# Substitutions in a minibinder against a bacterial HAD family hydrolase

The binder covers a mixed surface on its target, a bacterial HAD family hydrolase: a patch of aromatic and aliphatic side chains, bordered by loops rich in aspartate. The binder has 94 residues and lays its second helix across this surface.

Target sequence: MNIFFDVDQTLVHIDQHTNALRPGAREAMQRLKAAGHRVYVWSAAGLAHVERVVHLHGLSEWVDGMFDKDPRVEPRPDFIIDDDWFLVEKYGGHCVRQYRSVDPEDRELEAALQRLAELGHL

Starting binder: NEESTVERLGVPVEIIFDDDYELSIDDEDNAEISKNGNTIKFLAPGFTKKERQEIKDLVQKIKEAKDEEVEELILKLYFTTKKFIKQKILALLQ

The predicted pose of the binder on its target:
Amino acid sequence: MNIFFDVDQTLVHIDQHTNALRPGAREAMQRLKAAGHRVYVWSAAGLAHVERVVHLHGLSEWVDGMFDKDPRVEPRPDFIIDDDWFLVEKYGGHCVRQYRSVDPEDRELEAALQRLAELGHL
Amino acid sequence: NEESTVERLGVPVEIIFDDDYELSIDDEDNAEISKNGNTIKFLAPGFTKKERQEIKDLVQKIKEAKDEEVEELILKLYFTTKKFIKQKILALLQ
């Protein structure tokens, strides 16, 4: 499947200095790749922001493509992981709690992968 | 339901793009999508004149669109609105 991750409040918190990576983000991408999925990252903030975050956290090895959020994006999302309930309803996927600050106990990305496992995709 | 479907100021424009959502636009070009108590607004007070015009142009395209084009245009409107909001947030964070 083509799995799309949002950036802000999904993979990283939105903050002045760090854009610290959400717990389990790298591991989630690694597991999805190992299962034969394609992994993409997109943002309404634009492609340059996606590229900066992916580079900052060394995620490029597991990212098959990076995009500005656009309804004509190719490849089409099969499953999105996003904090935006409207987009998750439109595209299908798993809505995560907004990641508003560094929280080492956050397990929301693990929950997204558990949903994929329940659907038979892991 | 009734708080999601209540007509606002001005003339509502009802666009059925999945039978589940209602688009309304008031006299000040404030647009929103609502369903079952969930509401999405497309204009925010901090938008510049240029940003507001871009939003209004997309709303006009939606009014003129064929039924099969409407969902894509609404998503474009939504992404454009989020872009403007996120750009302002990122600028504040430096």
């Amino acid at each position: 499947m083509n799995i799309f991750f949002d950036v802000d409040q999904t993979l990283v918190h939105i903050d002045q200095h760090t854009n610290a990576l959400r717990p389990g983000a790298r591991e989630a991408m690694q597991r999805l790749k190992a299962a034969g999925h394609r992994v993409y990252v997109w943002s309404a903030a634009g492609l340059a922001h996606v590229e900066r975050v992916v580079h900052l956290h060394g995620l490029s090895e597991w990212v098959d493509g990076m995009f500005d959020k656009d309804p004509r994006v190719e490849p089409r999302p099969d499953f999105i992981i996003d904090d935006d309930w409207f987009l998750v309803e439109k595209y299908g996927g798993h809505c995560v709690r907004q990641y508003r600050s560094v929280d080492p106990e956050d397990r929301e990305l693990e929950a997204a992968l558990q949903r994929l496992a329940e659907l038979g995709h892991l | 339901n009734e708080e999601s479907t209540v007509e606002r100021l001005g003339v509502p424009v009802e666009i059925i793009f999945d039978d589940d959502y209602e688009l309304s636009i008031d006299d000040e070009d404030n647009a929103e999508i609502s369903k079952n108590g969930n509401t999405i607004k497309f204009l925010a007070p901090g938008f510049t004149k240029k940003e507001r015009q871009e939003i209004k142009d997309l709303v006009q395209k939606i009014k003129e669109a064929k039924d099969e084009e409407v969902e894509e245009l609404i998503l474009k409107l939504y992404f454009t609105t989020k872009k403007f909001i996120k750009q302002k947030i990122l600028a504040l964070l430096q």

All structures and binding effects described here come from computational prediction, not from experiment. Each candidate is compared with the working design, the best so far, which is initially the starting binder. Substitutions are always in the binder, and target residues are identified as such.

## Glutamine in place of Glu72, valine in place of Phe79

The Gln72/Val79 interface is predicted to be far worse than that of the working design. Glu72 forms a salt bridge with target Arg72, while Phe79 nestles among target Trp42, Lys69, Asp70, Pro71, Leu87 and Tyr91. The candidate has no reliable bound arrangement. Losing the charge, the large ring or both could be responsible, and neither substitution is kept.

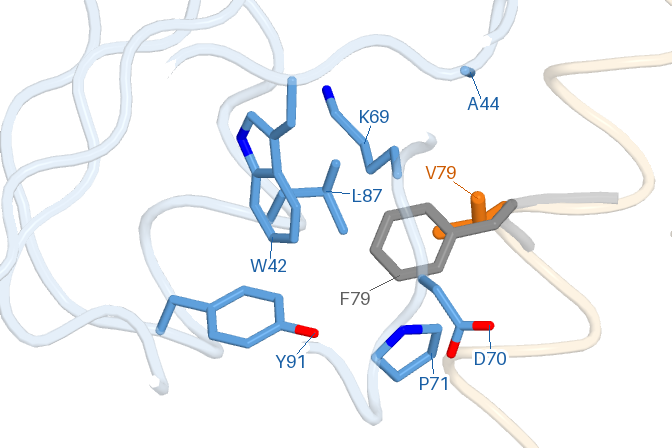
Valine (orange) in place of Phe79 (gray), with target residues in blue, including Trp42, Pro71, Leu87 and Tyr91. Throughout, dashed lines are the polar contacts of just the one model drawn; the discussion ignores those that don't recur across predictions.

## Phenylalanine in place of Tyr21, glutamine in place of Glu71

The Phe21/Gln71 candidate is expected to bind about as tightly as the working design, which stays. Loop residue Tyr21 only grazes target Phe86, whereas phenylalanine rests against target Phe86 and Glu89. Gln71 gives up the helix's salt bridge to target Lys90. The gain and loss may cancel, or both may be small.

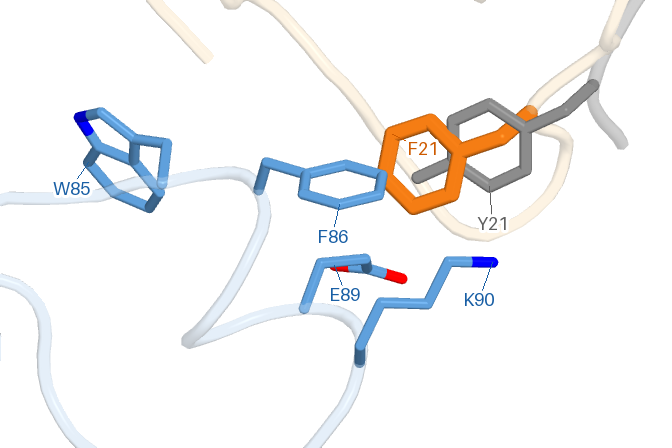
Phenylalanine in place of Tyr21, with target Trp85, Phe86, Glu89 and Lys90.

## Tryptophan in place of Phe17, tyrosine in place of Leu93

With Trp17 and Tyr93, predicted affinity comes out even, and neither is adopted. Both enlarge loop residues. Trp17 leans on target Phe86 and Lys90, where Phe17 merely brushes the lysine. Tyr93 adds target Asp15 to existing contacts with target Ile14 and Gln16. Extra contact does not necessarily improve a design.

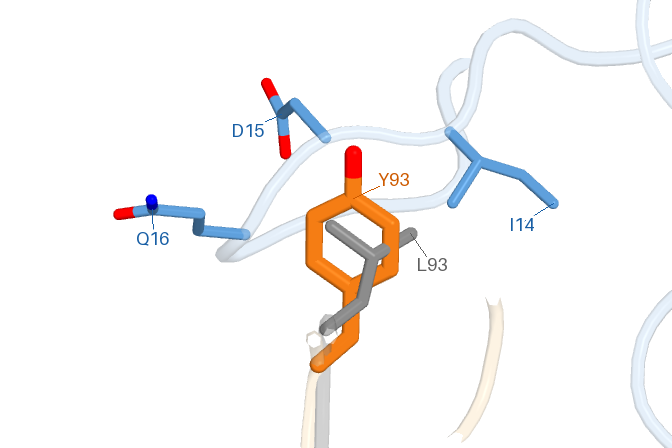
Tyrosine in place of Leu93, with target Ile14, Asp15 and Gln16.

## Proline in place of both Leu90 and Leu93

The Pro90/Pro93 interface is predicted to be better, and this becomes the working design. Leu90, late in the second helix, touches target Ile14 and His49, and Leu93 touches target Ile14 and Gln16. Afterward, Pro90 has no lasting contact and Pro93 only skims target His49 and Arg52.

The binder also shifts, bringing Ile33 onto target Phe86 and Leu92 onto target Ile14. Proline restricts the backbone and disrupts helices, so a reshaped tail may permit a better overall fit.

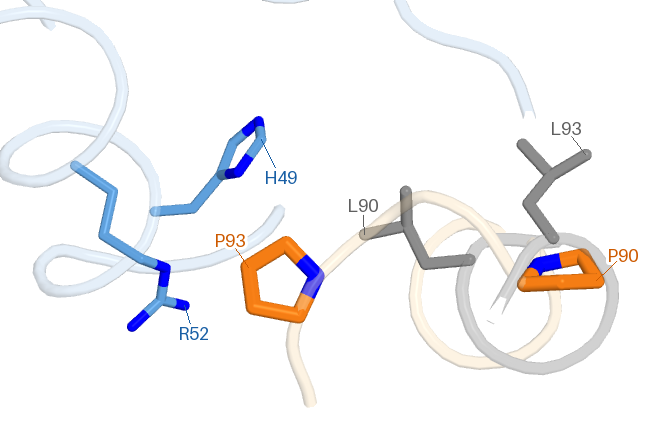
Proline in place of Leu90 and Leu93, with the old binder overlaid on the new pose beside target His49 and Arg52.

## Lysine in place of Glu3, leucine in place of Pro93

The Lys3/Leu93 candidate is modelled as binding about as tightly as the working design and is set aside. Position 3, in the first strand, has no stable target contact either way, and Leu93 just grazes target Arg52. The Leu92 backbone gains hydrogen bonds to target His49 and Arg52, perhaps offsetting contacts lost by Tyr21 and Ile33.

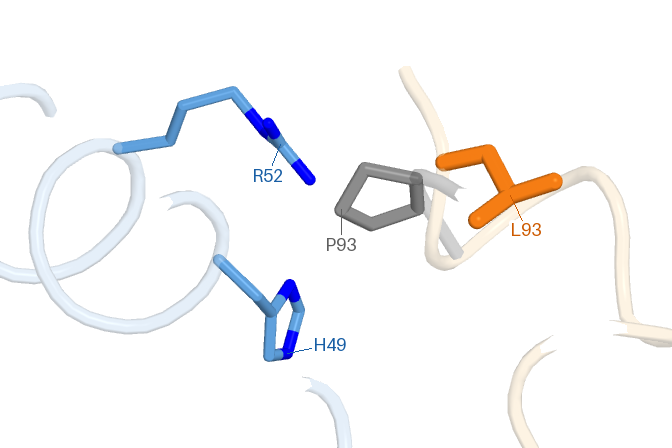
Leucine in place of Pro93, with target His49 and Arg52.

## Isoleucine in place of Leu75, methionine in place of Phe79

With Ile75 and Met79, computed affinity falls behind, so both are dropped. These helix positions keep all their partners, including target Pro71 and Tyr91, so the contacts do not explain the decline. Flexible methionine may fit less snugly than a flat ring, or isoleucine's branching near the backbone may suit the helix less well.

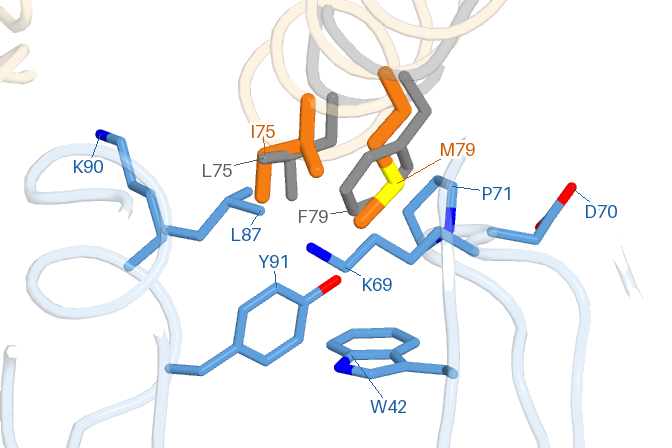
Methionine in place of Phe79 and isoleucine in place of Leu75, with target Trp42, Pro71, Lys90 and Tyr91.

## Phenylalanine in place of Tyr21, arginine in place of Leu92

The Phe21/Arg92 interface is predicted to be worse, and the working design stands. Leu92 lies against target Asp8 and Ile14, whereas arginine leaves them and sits near target Arg52, where the positive charges probably repel. Phe21 also lacks the hydroxyl of Tyr21, which in this pose hydrogen-bonds to target Glu89. Either substitution could contribute.

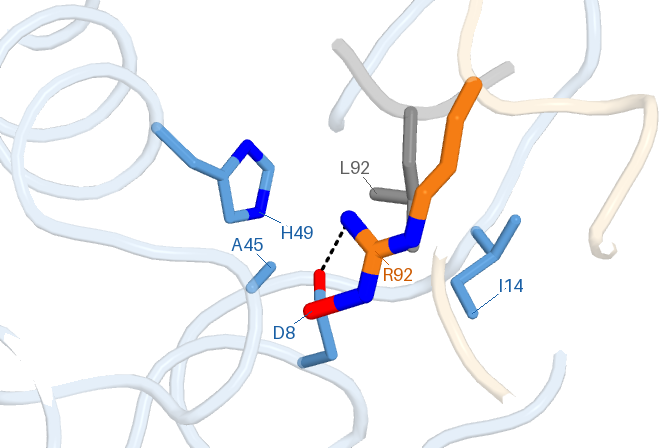
Arginine in place of Leu92, with target Asp8, Ile14, Ala45 and His49.

## Lysine in place of Pro12, leucine in place of Pro90

The Lys12/Leu90 candidate is predicted to bind more tightly and becomes the working design, still carrying Pro93. The restored Leu90 again covers target Ile14 and His49. The binder shifts, with Lys83 forming a salt bridge to target Asp68 and Gln94 reaching target His17, while Tyr21 loses its contacts.

Position 12 makes no persistent target contact before or after, though removing proline could help the second strand hydrogen-bond within the binder. The two contributions cannot be separated.

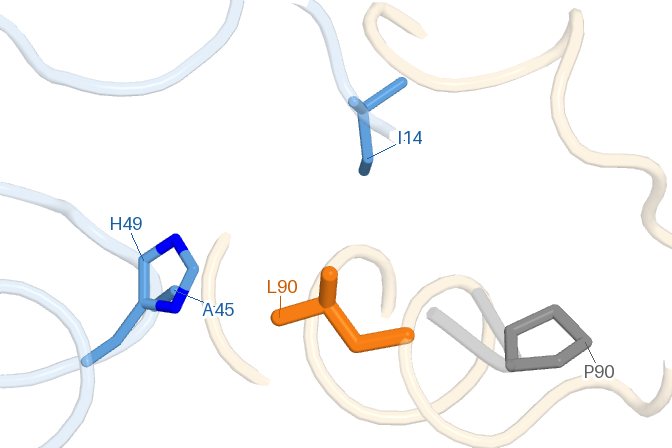
Leucine in place of Pro90, with target Ile14, Ala45 and His49.

## Phenylalanine in place of Glu28, lysine in place of Leu92

With Phe28 and Lys92, predicted affinity comes out level, and neither carries forward. Loop residue Glu28 sits near the similarly charged target Asp8. Phenylalanine removes that pairing and settles against target Asp8 and Ile14. However, Lys92 loses a backbone hydrogen bond to target Gln16, which may cancel any benefit.

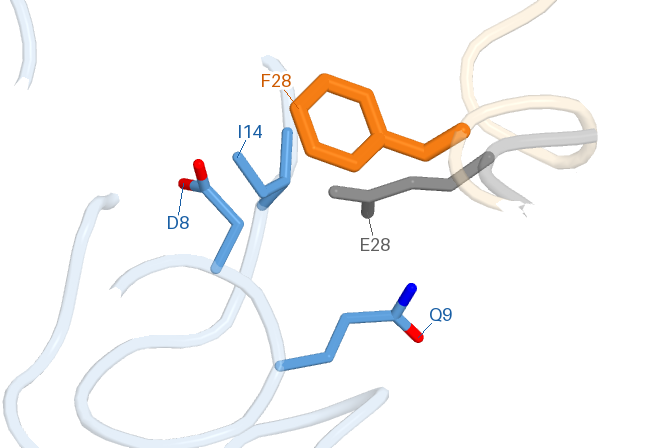
Phenylalanine in place of Glu28, with target Asp8, Gln9 and Ile14.

## Tyrosine in place of Lys35, histidine in place of Phe79

The Tyr35/His79 interface is computed to be about equal to that of the working design, which is retained. Tyr35 loses only a glancing contact with target Trp85. His79 keeps most of phenylalanine's neighbours, losing target Pro71 but hydrogen-bonding to target Tyr91. This suggests that the site accepts a more polar flat ring.

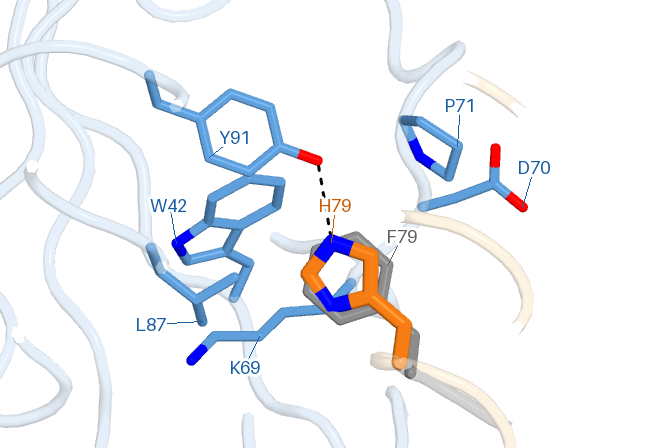
Histidine in place of Phe79, with target Lys69, Pro71, Leu87 and Tyr91.

## Asparagine in place of Asp29, valine in place of Phe79

The Asn29/Val79 candidate is expected to bind less tightly and is discarded. Of the ring's partners, valine retains only target Lys69, probably because it is too short to reach the others. Asn29 removes a negative charge near target Asp83 but loses a hydrogen bond to target Gln98, so this loop substitution may also matter.

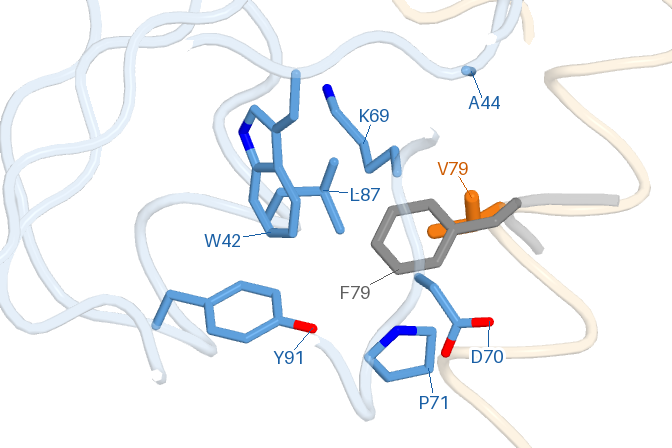
Valine in place of Phe79, with target Lys69, Asp70, Pro71, Leu87 and Tyr91.

## Glycine in place of Tyr78, leucine in place of Lys86

The Gly78/Leu86 interface is predicted to be far worse, and the pair is rejected. Tyr78 hydrogen-bonds to target Asp84 and lies against target Phe86 and Leu87. Glycine loses all of this and may loosen the helix. The salt bridges from Lys82 to target Asp84 and Lys83 to target Asp68 also disappear. Leu86 keeps lysine's contacts with target Ala44 and Ala45, making glycine the likelier cause.

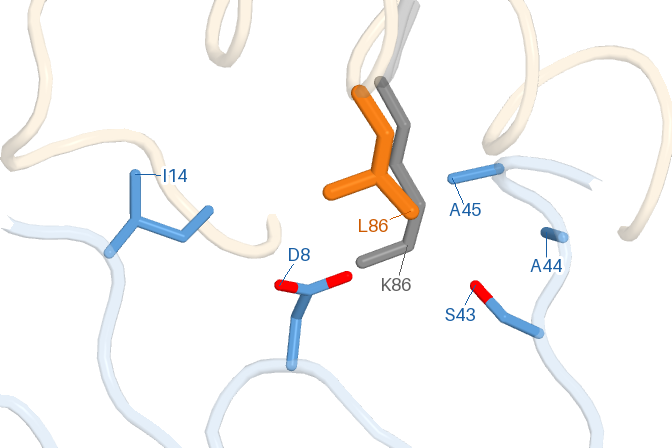
Leucine in place of binder Lys86, with target Asp8, Ala44 and Ala45.

## Valine in place of Glu72, isoleucine in place of Tyr78

With Val72 and Ile78, modelled affinity comes out behind, and neither is kept. Val72 still touches target Pro71 and Arg72 but cannot form the salt bridge. Ile78 retains only target Phe86 and has no hydroxyl to offer target Asp84. Hydrophobic contact alone seems insufficient at one or both positions.

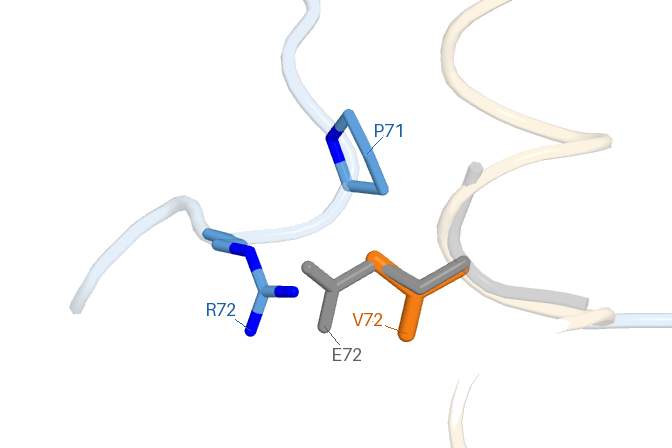
Valine in place of Glu72, with target Pro71 and Arg72.

## Histidine in place of Lys86, phenylalanine in place of Leu90

The His86/Phe90 candidate is predicted to bind about as tightly, leaving the working design unchanged. His86 stays against target Ala44 and Ala45 and adds target Asp8. Phe90 keeps target His49 while exchanging target Ile14 for Ala45. This end of the helix appears to have room for rings without benefiting from them.

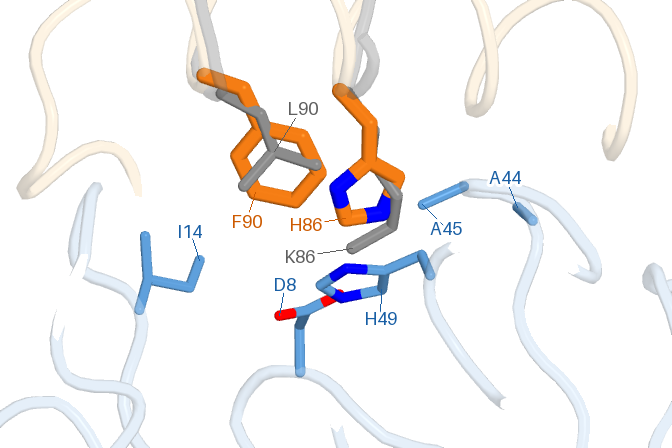
Histidine in place of Lys86 and phenylalanine in place of Leu90, with target Asp8, Ile14, Ala45 and His49.

## Histidine in place of Leu90, tyrosine in place of Pro93

The His90/Tyr93 interface is predicted to be roughly equal, and the pair is not adopted. His90 keeps target His49 and trades contact with target Ile14 for a hydrogen bond to target Asp8. Tyr93 meets target Gln16 more fully than proline does. Losing the salt bridge between Lys83 and target Asp68 may help offset these gains.

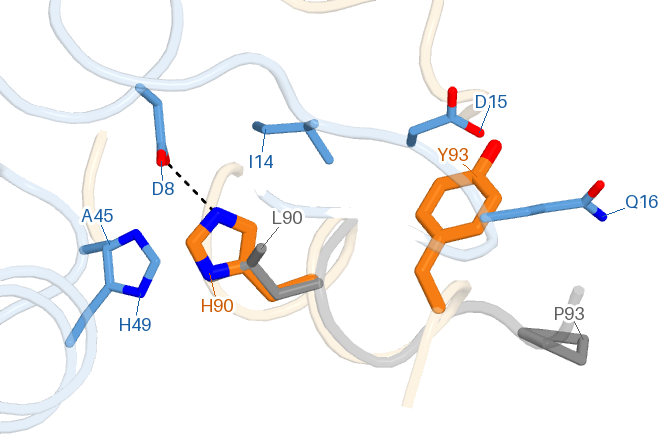
Histidine in place of Leu90 and tyrosine in place of Pro93, with target Asp8, Gln16 and His49.

## Serine in place of Lys35, tyrosine in place of Gln94

With Ser35 and Tyr94, computed affinity comes out even, and the working design stays. Position 35 only brushes target Trp85 either way. The terminal Tyr94 lies against target Gln16 and His17 but loses the backbone hydrogen bond to the former, apparently a fair exchange.

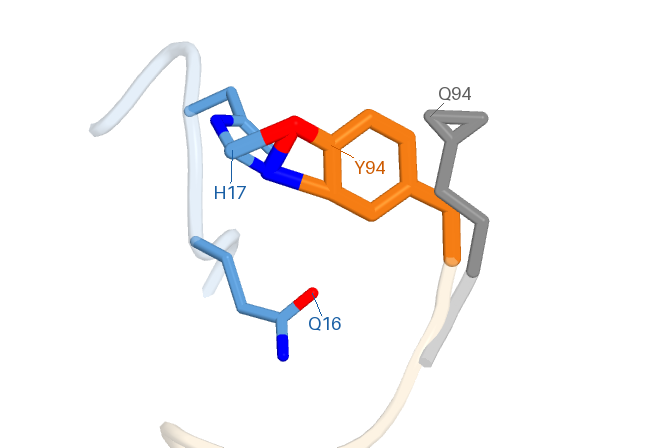
Tyrosine in place of Gln94, with target Gln16 and His17.

## The final design and what the target wants

The best design overall carries lysine in place of Pro12 and proline in place of Leu93: NEESTVERLGVKVEIIFDDDYELSIDDEDNAEISKNGNTIKFLAPGFTKKERQEIKDLVQKIKEAKDEEVEELILKLYFTTKKFIKQKILALPQ

Its interface is confidently modelled and predicted to be far better than the starting one. Neither new side chain makes substantial target contact, so the benefit probably arises through the binder's shape or placement.

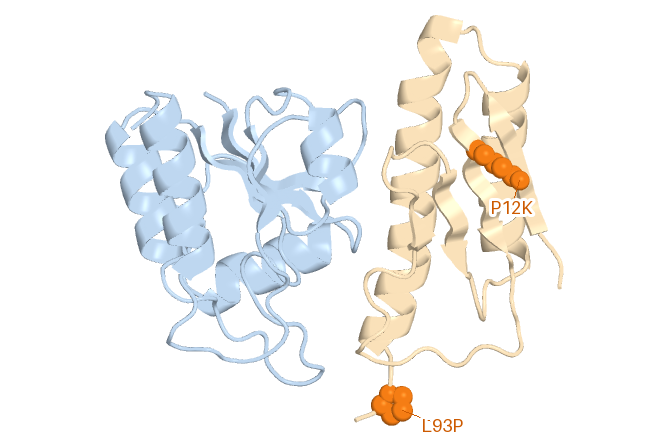
The final complex, with the target pale blue, the binder pale orange, and the changed binder side chains Lys12 and Pro93 as orange spheres.

The predictions favor an interface carried by the binder's second helix, although paired substitutions make individual assignments tentative. Position 78 suits tyrosine, with a ring for target Phe86 and Leu87 and a hydroxyl for target Asp84. Position 79 suits a flat ring, phenylalanine or histidine, beside target Leu87 and Tyr91. Complementary charges surround this core: binder Glu72 pairs with target Arg72, and binder Lys76, Lys82 and Lys83 with target Asp70, Asp84 and Asp68, respectively.

Binder position 90 accepts leucine, phenylalanine or histidine against target His49, while the value of proline there seems to depend on context. Positions 35, 93 and 94 tolerate the alternatives tried alongside other substitutions. The predictions argue against removing the ring at 78 or 79, and against an arginine at 92 that brings positive charge close to target Arg52.